Reshaping a minibinder for a Gemmata TIGR03067 domain

A phenylalanine on one of the target's strands sits among leucine, valine and alanine side chains, forming a greasy patch bordered by aspartates, glutamates and lysines. This is the binding site on a TIGR03067 domain-containing protein from Gemmata, and its partner here is a helical minibinder of 65 residues.

Target sequence: MVRFALLGSLVLALVSHAWAEDKKDMPKELVPFQGTWKVVKAEVKGEAVLEKDFAAGRFIFEGTKVTVIEDEKSKPDVGTFAVSNEKEPFTIDLVQPDDKALGIYKFDKDGKLTMCFATGKDATRPKEFDGKNAALLVLEKVKK

Starting binder sequence: MTEEEIVREVRRRLDANPSSPIGPLINAYAELRDLAGDDLTPEQRARLREAAHEIAREFRERRAA

Computed backbone of the complex, before any changes:
């Protein structure tokens, strides 16, 4: 019976896929992000941010959750993130209840993460890794 | 615009748009840069940078309440 063969194959594929994601807890494209990242360079609208202003800066990715720390003394910003790596430039969205930050990302050969986010109301997603008209962040993964 | 007017306008813009997925400090920097332009003395830049930190702190504290 063709129905049983199709259902068996579909169920096996679904179970394998669900089991893999349940075991890994996330889509493959989120894996490189997981962990704690220290900001090592920042440029906003053509202004290089001073090291003292980003030294405490961290992005923490846990599953689909992202925590952004700007200052050790202040409450962190918590949201979710989503990415797409089907076509360059790869995209990243940071999502909070009433807003999104629209960005692009890349991982370099040294393992650094570069992100570039639109700033301001109604800004469109950046097309280039350029801090002149956006917020450009370079991050290194913290070993812990 | 005077520096005081710039800072007041940044507060108003962030107040109108309180969510900040990349953080209120980065947002305050961006708004200050948009309003102040490129022709700043080092002293003006330092004062506006300090203002960005104050604005961001205020917004983080308000959101935490």
């Amino acid at each position: 019976m063709v129905r049983f063969a199709l259902l068996g194959s579909l169920v096996l594929a679904l179970v394998s896929h669900a089991w893999a994601e349940d075991k890994k807890d996330m889509p493959k494209e989120l894996v490189p992000f997981q962990g704690t990242w220290k900001v090592v360079k920042a440029e906003v609208k053509g202004e290089a941010v001073l090291e003292k202003d980003f030294a405490a800066g961290r992005f923490i990715f846990e599953g689909t959750k992202v925590t952004v720390i700007e200052d050790e003394k202040s409450k962190p910003d918590v949201g979710t993130f989503a990415v797409s790596n089907e076509k360059e430039p790869f995209t990243i969205d940071l999502v909070q209840p009433d807003d999104k930050a629209l960005g692009i990302y890349k991982f370099d050969k040294d393992g650094k993460l570069t992100m570039c986010f639109a700033t301001g109301k109604d800004a469109t997603r950046p097309k280039e890794f350029d801090g002149k008209n956006a917020a450009l962040l370079v991050l290194e993964k913290v070993k812990k | 615009m005077t520096e005081e007017e710039i800072v007041r306008e940044v507060r108003r813009r962030l107040d109108a748009n309180p969510s900040s997925p990349i953080g209120p400090l980065i947002n305050a920097y961006a708004e200050l840069r948009d309003l102040a332009g490129d022709d700043l003395t080092p002293e003006q830049r330092a004062r506006l940078r300090e203002a960005a930190h104050e604005i961001a702190r205020e917004f983080r504290e308000r959101r935490a309440a």

All structures and all gains or losses in binding described here come from computation, and none has been checked by measurement.

In the starting model, the binder's loop residue I22 rests on that phenylalanine, F117, while its neighbor P21 nestles among the target's L94, Q96, D99, K100 and A101. The binder's second helix lays I26 and Y29 against the target's V44 and extends R33 and D34 toward the target's K45 and E47. Its third helix offers arginines and a histidine to acidic target residues. Each variant is built on the running best and compared with it.

N17Q/A30E is predicted to be severely damaging. The binder's loop residue N17 only grazes the target, whereas A30, on the second helix, fits against the target's K45 and T119. The variant yields no reliable bound arrangement, so there are no new contacts to inspect. A long, charged glutamate may not fit where alanine does, but the two changes cannot be separated. The starting design remains the running best.

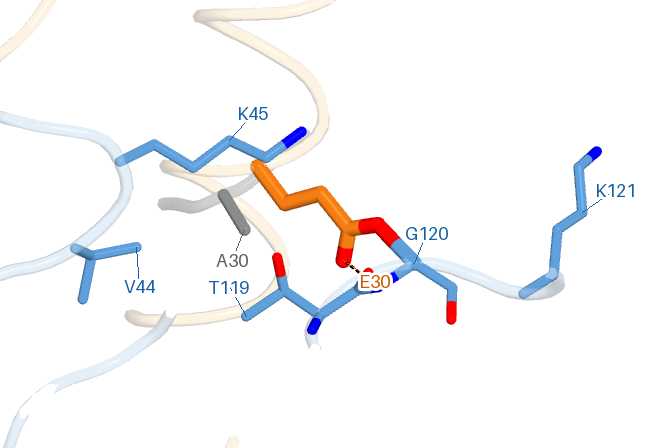
A30E beside the target's V44, K45 and T119, with the old side chain in gray, the new one in orange and target residues in blue. These views use one predicted model apiece and draw its polar contacts as dashes; the description keeps to bonds found in a majority of the models.

L25S/R33N is predicted to be tolerated, with no clear gain. On the second helix, serine keeps the backbone hydrogen bond from position 25 to the target's E70 and trades leucine's packing for further hydrogen bonding. Asparagine still touches the target's K45 but gives up arginine's hydrogen bond to that backbone and its salt bridge to the target's E47. New contacts, such as binder I26 against target L137, may offset the losses. Neither change is kept.

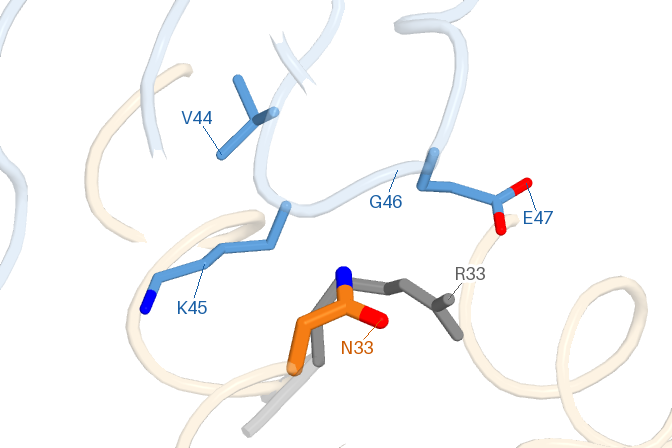
R33N with the target's V44, K45, G46 and E47.

L32Y is predicted to stabilize the complex. Leucine at this second-helix position has no lasting contact with the target, while tyrosine is long enough to hydrogen bond to the target's E47. The binder's Y29 also settles against E47, although its hydrogen bond to the target's D53 and the salt bridge from binder R33 disappear. Pairing a hydroxyl with the carboxylate plausibly explains the net gain, and L32Y enters the running best.

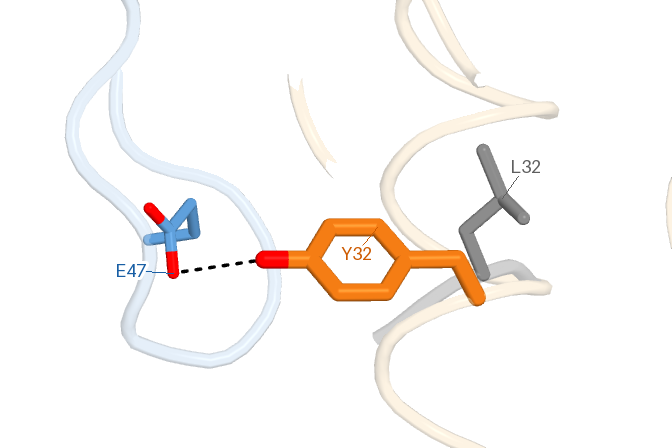
L32Y and the target's E47.

Y29F/D34A is predicted to destabilize the complex. Phenylalanine at binder position 29 still lies on the target's V44 and V49, but exchanges contact with E47 for contact with D53, and it has no hydroxyl to offer either acid. Alanine at 34, also on the second helix, removes a salt bridge to the target's K45. Either loss of polarity could matter, and the pair is dropped.

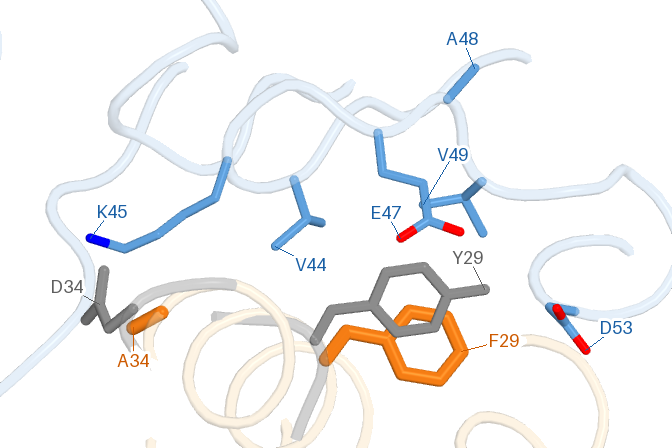
Y29F and D34A near the target's V44, K45, E47, V49 and D53.

For G23N/I26V, the predicted damage is large. The binder's G23 lies in the loop, just brushing the target's E70 and D77, and I26 leans on the target's V44. No dependable pose emerges for the variant. Glycine may allow a turn or a close approach that asparagine hinders, and valine may leave a hydrophobic gap, but both explanations are guesses. The running best is unchanged.

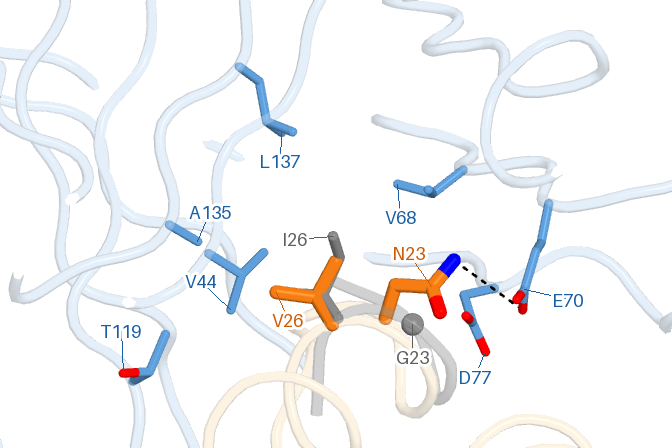
I26V and G23N among the target's V44, V68, E70, D77 and L137.

S19R/D34A is predicted to be tolerated, leaving binding about where it was. Serine in the binder's loop hardly reaches the target, whereas arginine hydrogen bonds to the target's Q96. Alanine at 34 again forfeits the salt bridge to the target's K45. Either these effects cancel or both are small, and the second reading would point to Y29F as the source of the earlier loss. The pair is not adopted.

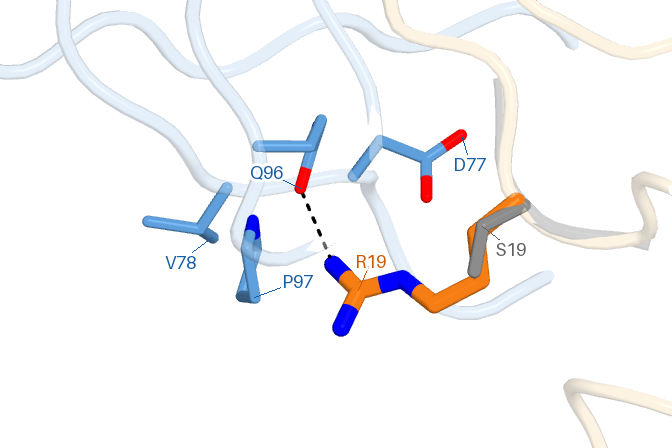
S19R near the target's D77, V78, Q96 and P97.

P24L/H53Y is predicted to be advantageous. At the start of the binder's second helix, proline simply rests against the target's E70. Leucine has the backbone NH that proline lacks, and its backbone now hydrogen bonds to that glutamate. On the third helix, tyrosine keeps histidine's packing on the target's D53 without its hydrogen bond, while the binder's Y29 regains one to D53. The backbone bond is an attractive explanation, though neither change is isolated. Both are carried forward.

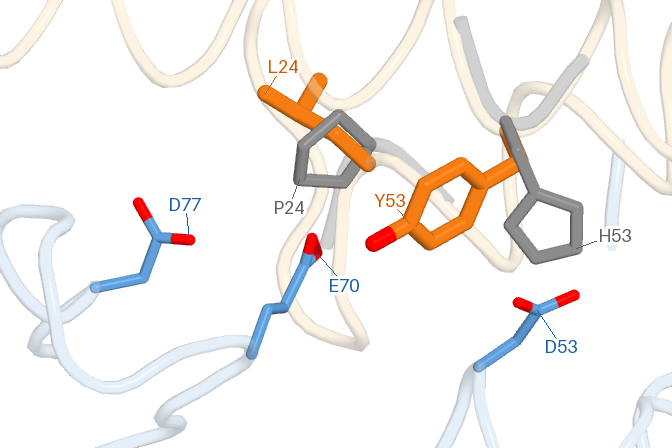
H53Y and P24L with the target's D53, E70 and D77.

S19H/L25M is predicted to be neutral. Histidine, like the serine it replaces, only skims the target's Q96 and D99. Methionine at binder position 25 keeps the backbone hydrogen bond to the target's E70 and shifts its packing from the target's D53 to V49. One modest contact seems to substitute for another, and the running best stands.

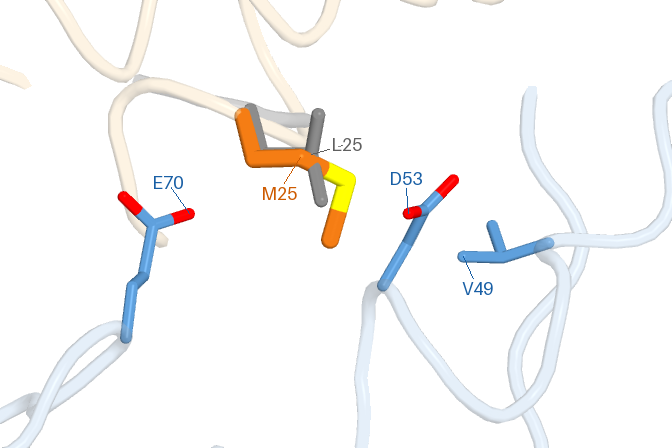
L25M beside the target's V49, D53 and E70.

Y32F/R33L is predicted to destabilize the complex strongly. Without its hydroxyl, binder position 32 loses its hold on the target's E47. Leucine at 33 lies against the target's V44, K45 and E47 but cannot hydrogen bond to the K45 backbone as arginine does. The binder's R45 and R49 also leave E47, and its Y29 loses the bond to the target's D53. Stripping polar groups from both neighbors may loosen this whole edge, and the variant is discarded.

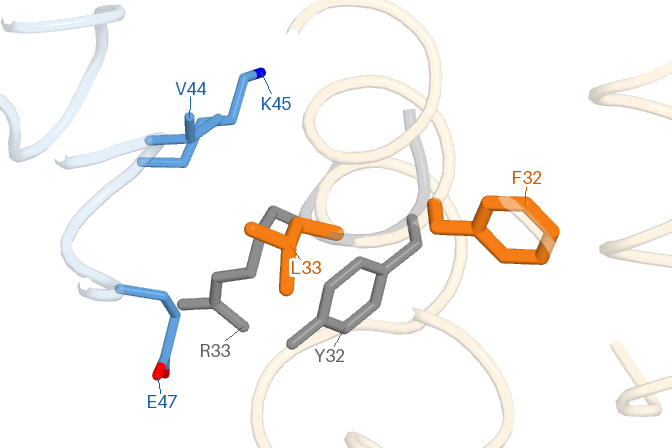
R33L and Y32F facing the target's V44, K45 and E47.

With S19H/S20P, the predicted effect is advantageous. This time histidine at binder position 19 hydrogen bonds to the target's D77 and packs against both D77 and Q96, while the binder's N17 gains a hydrogen bond to the target's D99. Proline at 20 stays as marginal to the interface as serine was. Since histidine made no such contacts alongside L25M, proline may be stiffening the loop in a shape that presents it to the target. Both changes join the running best.

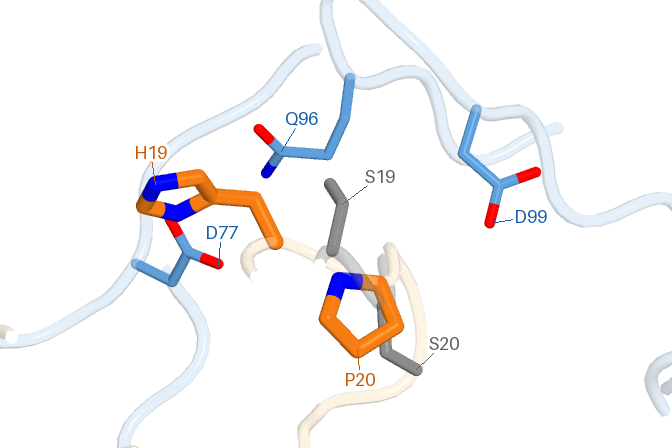
S19H and S20P near the target's D77, Q96 and D99.

T41G is predicted to be tolerated and brings no benefit. The position lies in the loop between the binder's second and third helices, where neither threonine nor glycine holds a contact with the target. Threonine stays.

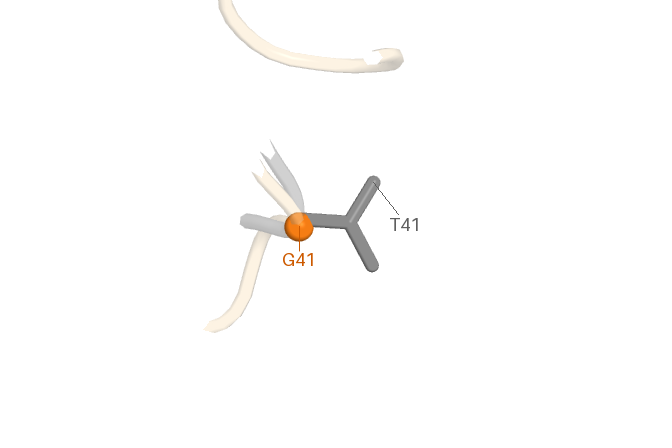
T41G, with no target residue close enough to be drawn.

Y53F is predicted to be damaging. Both rings at this binder position pack against the target's D53, so the direct contacts do not explain the loss. Elsewhere, the binder's H19 stops packing on the target's D77 and its R49 leaves the target's E47. The hydroxyl is the only chemical difference, and it may suit the acidic surroundings or help seat the helix. Tyrosine is retained.

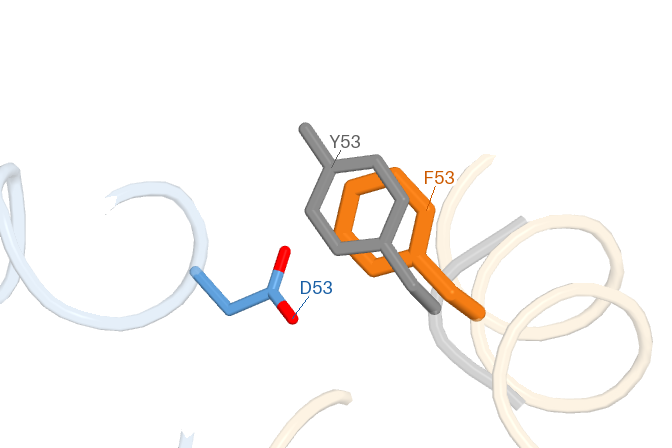
Y53F against the target's D53.

R33F/E61D is predicted to make little difference. Phenylalanine at binder position 33 packs on the target's E47 but loses arginine's contacts with K45, and the binder's Y32 no longer hydrogen bonds to E47. Position 61, on the third helix, stays clear of the target with either acid. New packing, including binder L25 on target F54, may compensate. The polar bonds at 32 and 33 thus appear replaceable in some settings, but the variant is not kept.

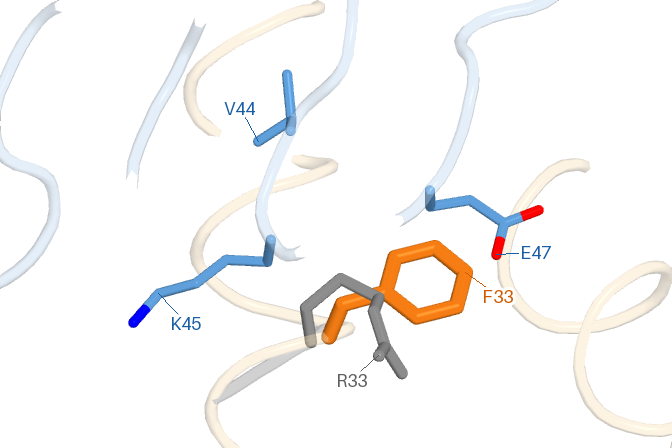
R33F beside the target's V44, K45 and E47.

I22F/A30V is predicted to be highly damaging. Phenylalanine in the binder's loop keeps contact with the target's F117 and adds A101, while valine at 30 keeps the target's T119 and adds V44. However, the binder's I26 loses its own contact with V44. The extra bulk may wedge apart surfaces that already fit, which would agree with the result for the A30E pair, though neither change is tested alone. Both are set aside.

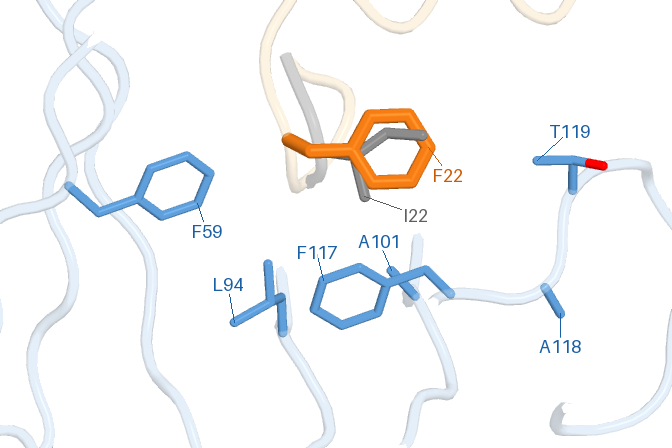
I22F among the target's F59, L94, A101, F117 and T119.

A large destabilization is predicted for L24K/R33V. Lysine at binder position 24 keeps the backbone bond to the target's E70 and forms a salt bridge with D77, but the binder's H19 stops packing on D77 and its P21 loses the target's Q96. Valine at 33 retains only packing on the target's K45. Lysine may disturb the loop, or valine, a poor helix former, may unsettle the helix. Losing arginine seems an insufficient explanation, since variants with asparagine or phenylalanine there are tolerated. The running best carries on.

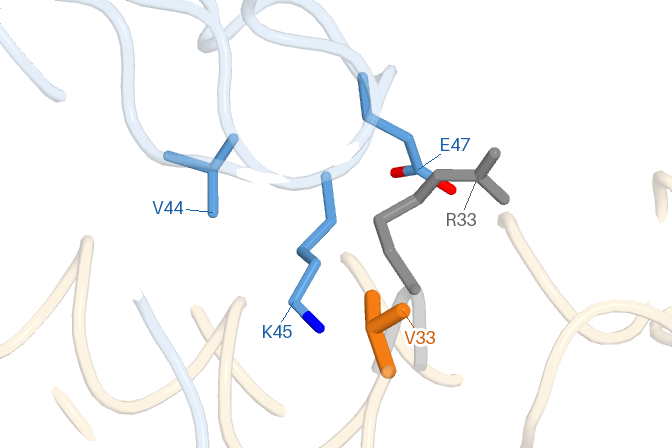
R33V near the target's V44, K45 and E47.

H19F/Y53Q is predicted to destabilize the complex. Phenylalanine at binder position 19 cannot reproduce histidine's hydrogen bond to the target's D77 and sits only loosely near D77 and Q96. Glutamine at binder position 53 adds a hydrogen bond to the target's D53, yet the binder's R49 slips off the target's L50. The lost histidine bond is a plausible cause, as is the missing tyrosine ring. Neither change is adopted.

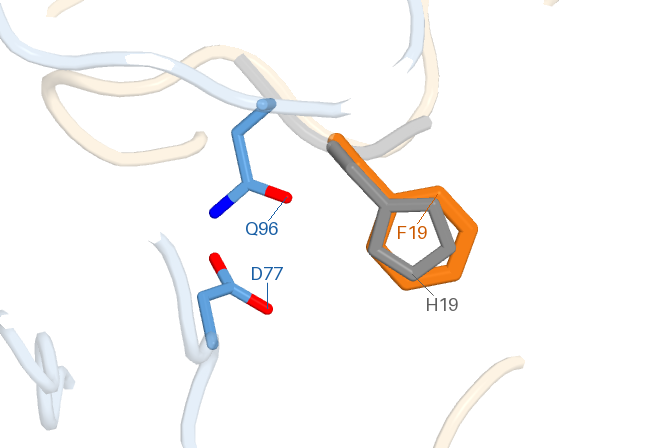
H19F with the target's D77 and Q96.

L25M/A52I is predicted to stabilize the complex. Methionine at binder position 25 still packs on the target's D53 but loses the backbone bond to E70. Isoleucine at 52, on the third helix, has no steady target contact, just like alanine. Around them, binder I26 moves from target V44 to V49, binder Y29 hydrogen bonds to the backbone of target L50, and binder Y53 leaves target D53. Since L25M is neutral alongside S19H, isoleucine may act indirectly, perhaps together with methionine, by adjusting how the binder's helices pack. Both changes are kept.

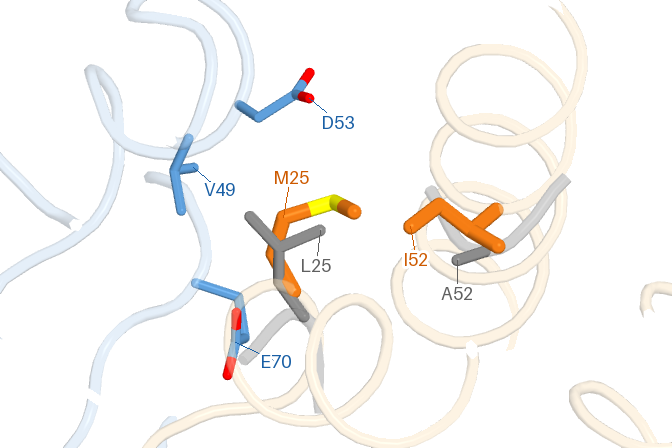
L25M and A52I with the target's V49, D53 and E70.

This variant is the best design overall. It carries S19H/S20P/P24L/L25M/L32Y/A52I/H53Y and is predicted to bind far better than the starting design, with a confidently modelled interface.

Final binder sequence: MTEEEIVREVRRRLDANPHPPIGLMINAYAEYRDLAGDDLTPEQRARLREAIYEIAREFRERRAA

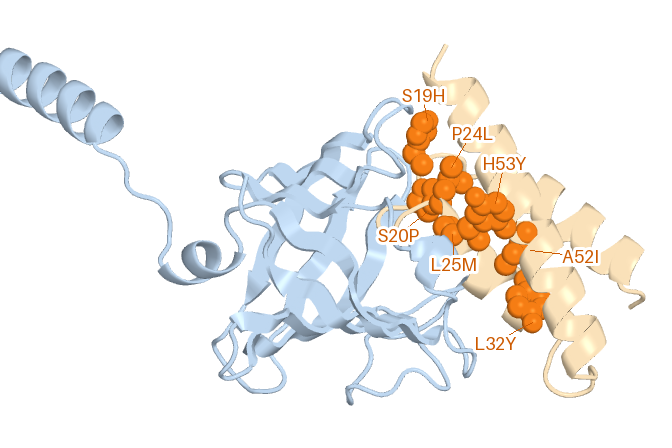
The whole final complex, with the target in pale blue, the binder in pale orange and the side chains that differ from the start as orange spheres.

For this target, the predictions favor a closely fitted hydrophobic center. Binder P21 sits by target L94 and A101, I22 on target F117, I26 on target V49 and L137, and a small A30 against target T119. Variants that enlarge positions 22 and 30, or alter G23 and I26 together, fare very poorly, although all of that evidence comes from paired changes.

Around the center, the predictions favor hydrogen bond donors facing the target's acids. These are histidine at 19, accompanied by proline at 20, for target D77; a free backbone NH at 24 for target E70; tyrosine at 29 for target D53; and tyrosine at 32 for target E47. Tyrosine is also preferred at binder position 53, and methionine at 25 does well with isoleucine at 52, for reasons that direct contacts leave unclear. Binder arginines 33, 49, 60 and 63 supply salt bridges in the final model, though position 33 allows some substitution.

The models argue against crowding the center, exchanging these tyrosines or the histidine for phenylalanine, and combining L24K with R33V. A new salt bridge or added packing is no guarantee of a predicted gain when neighboring contacts give way.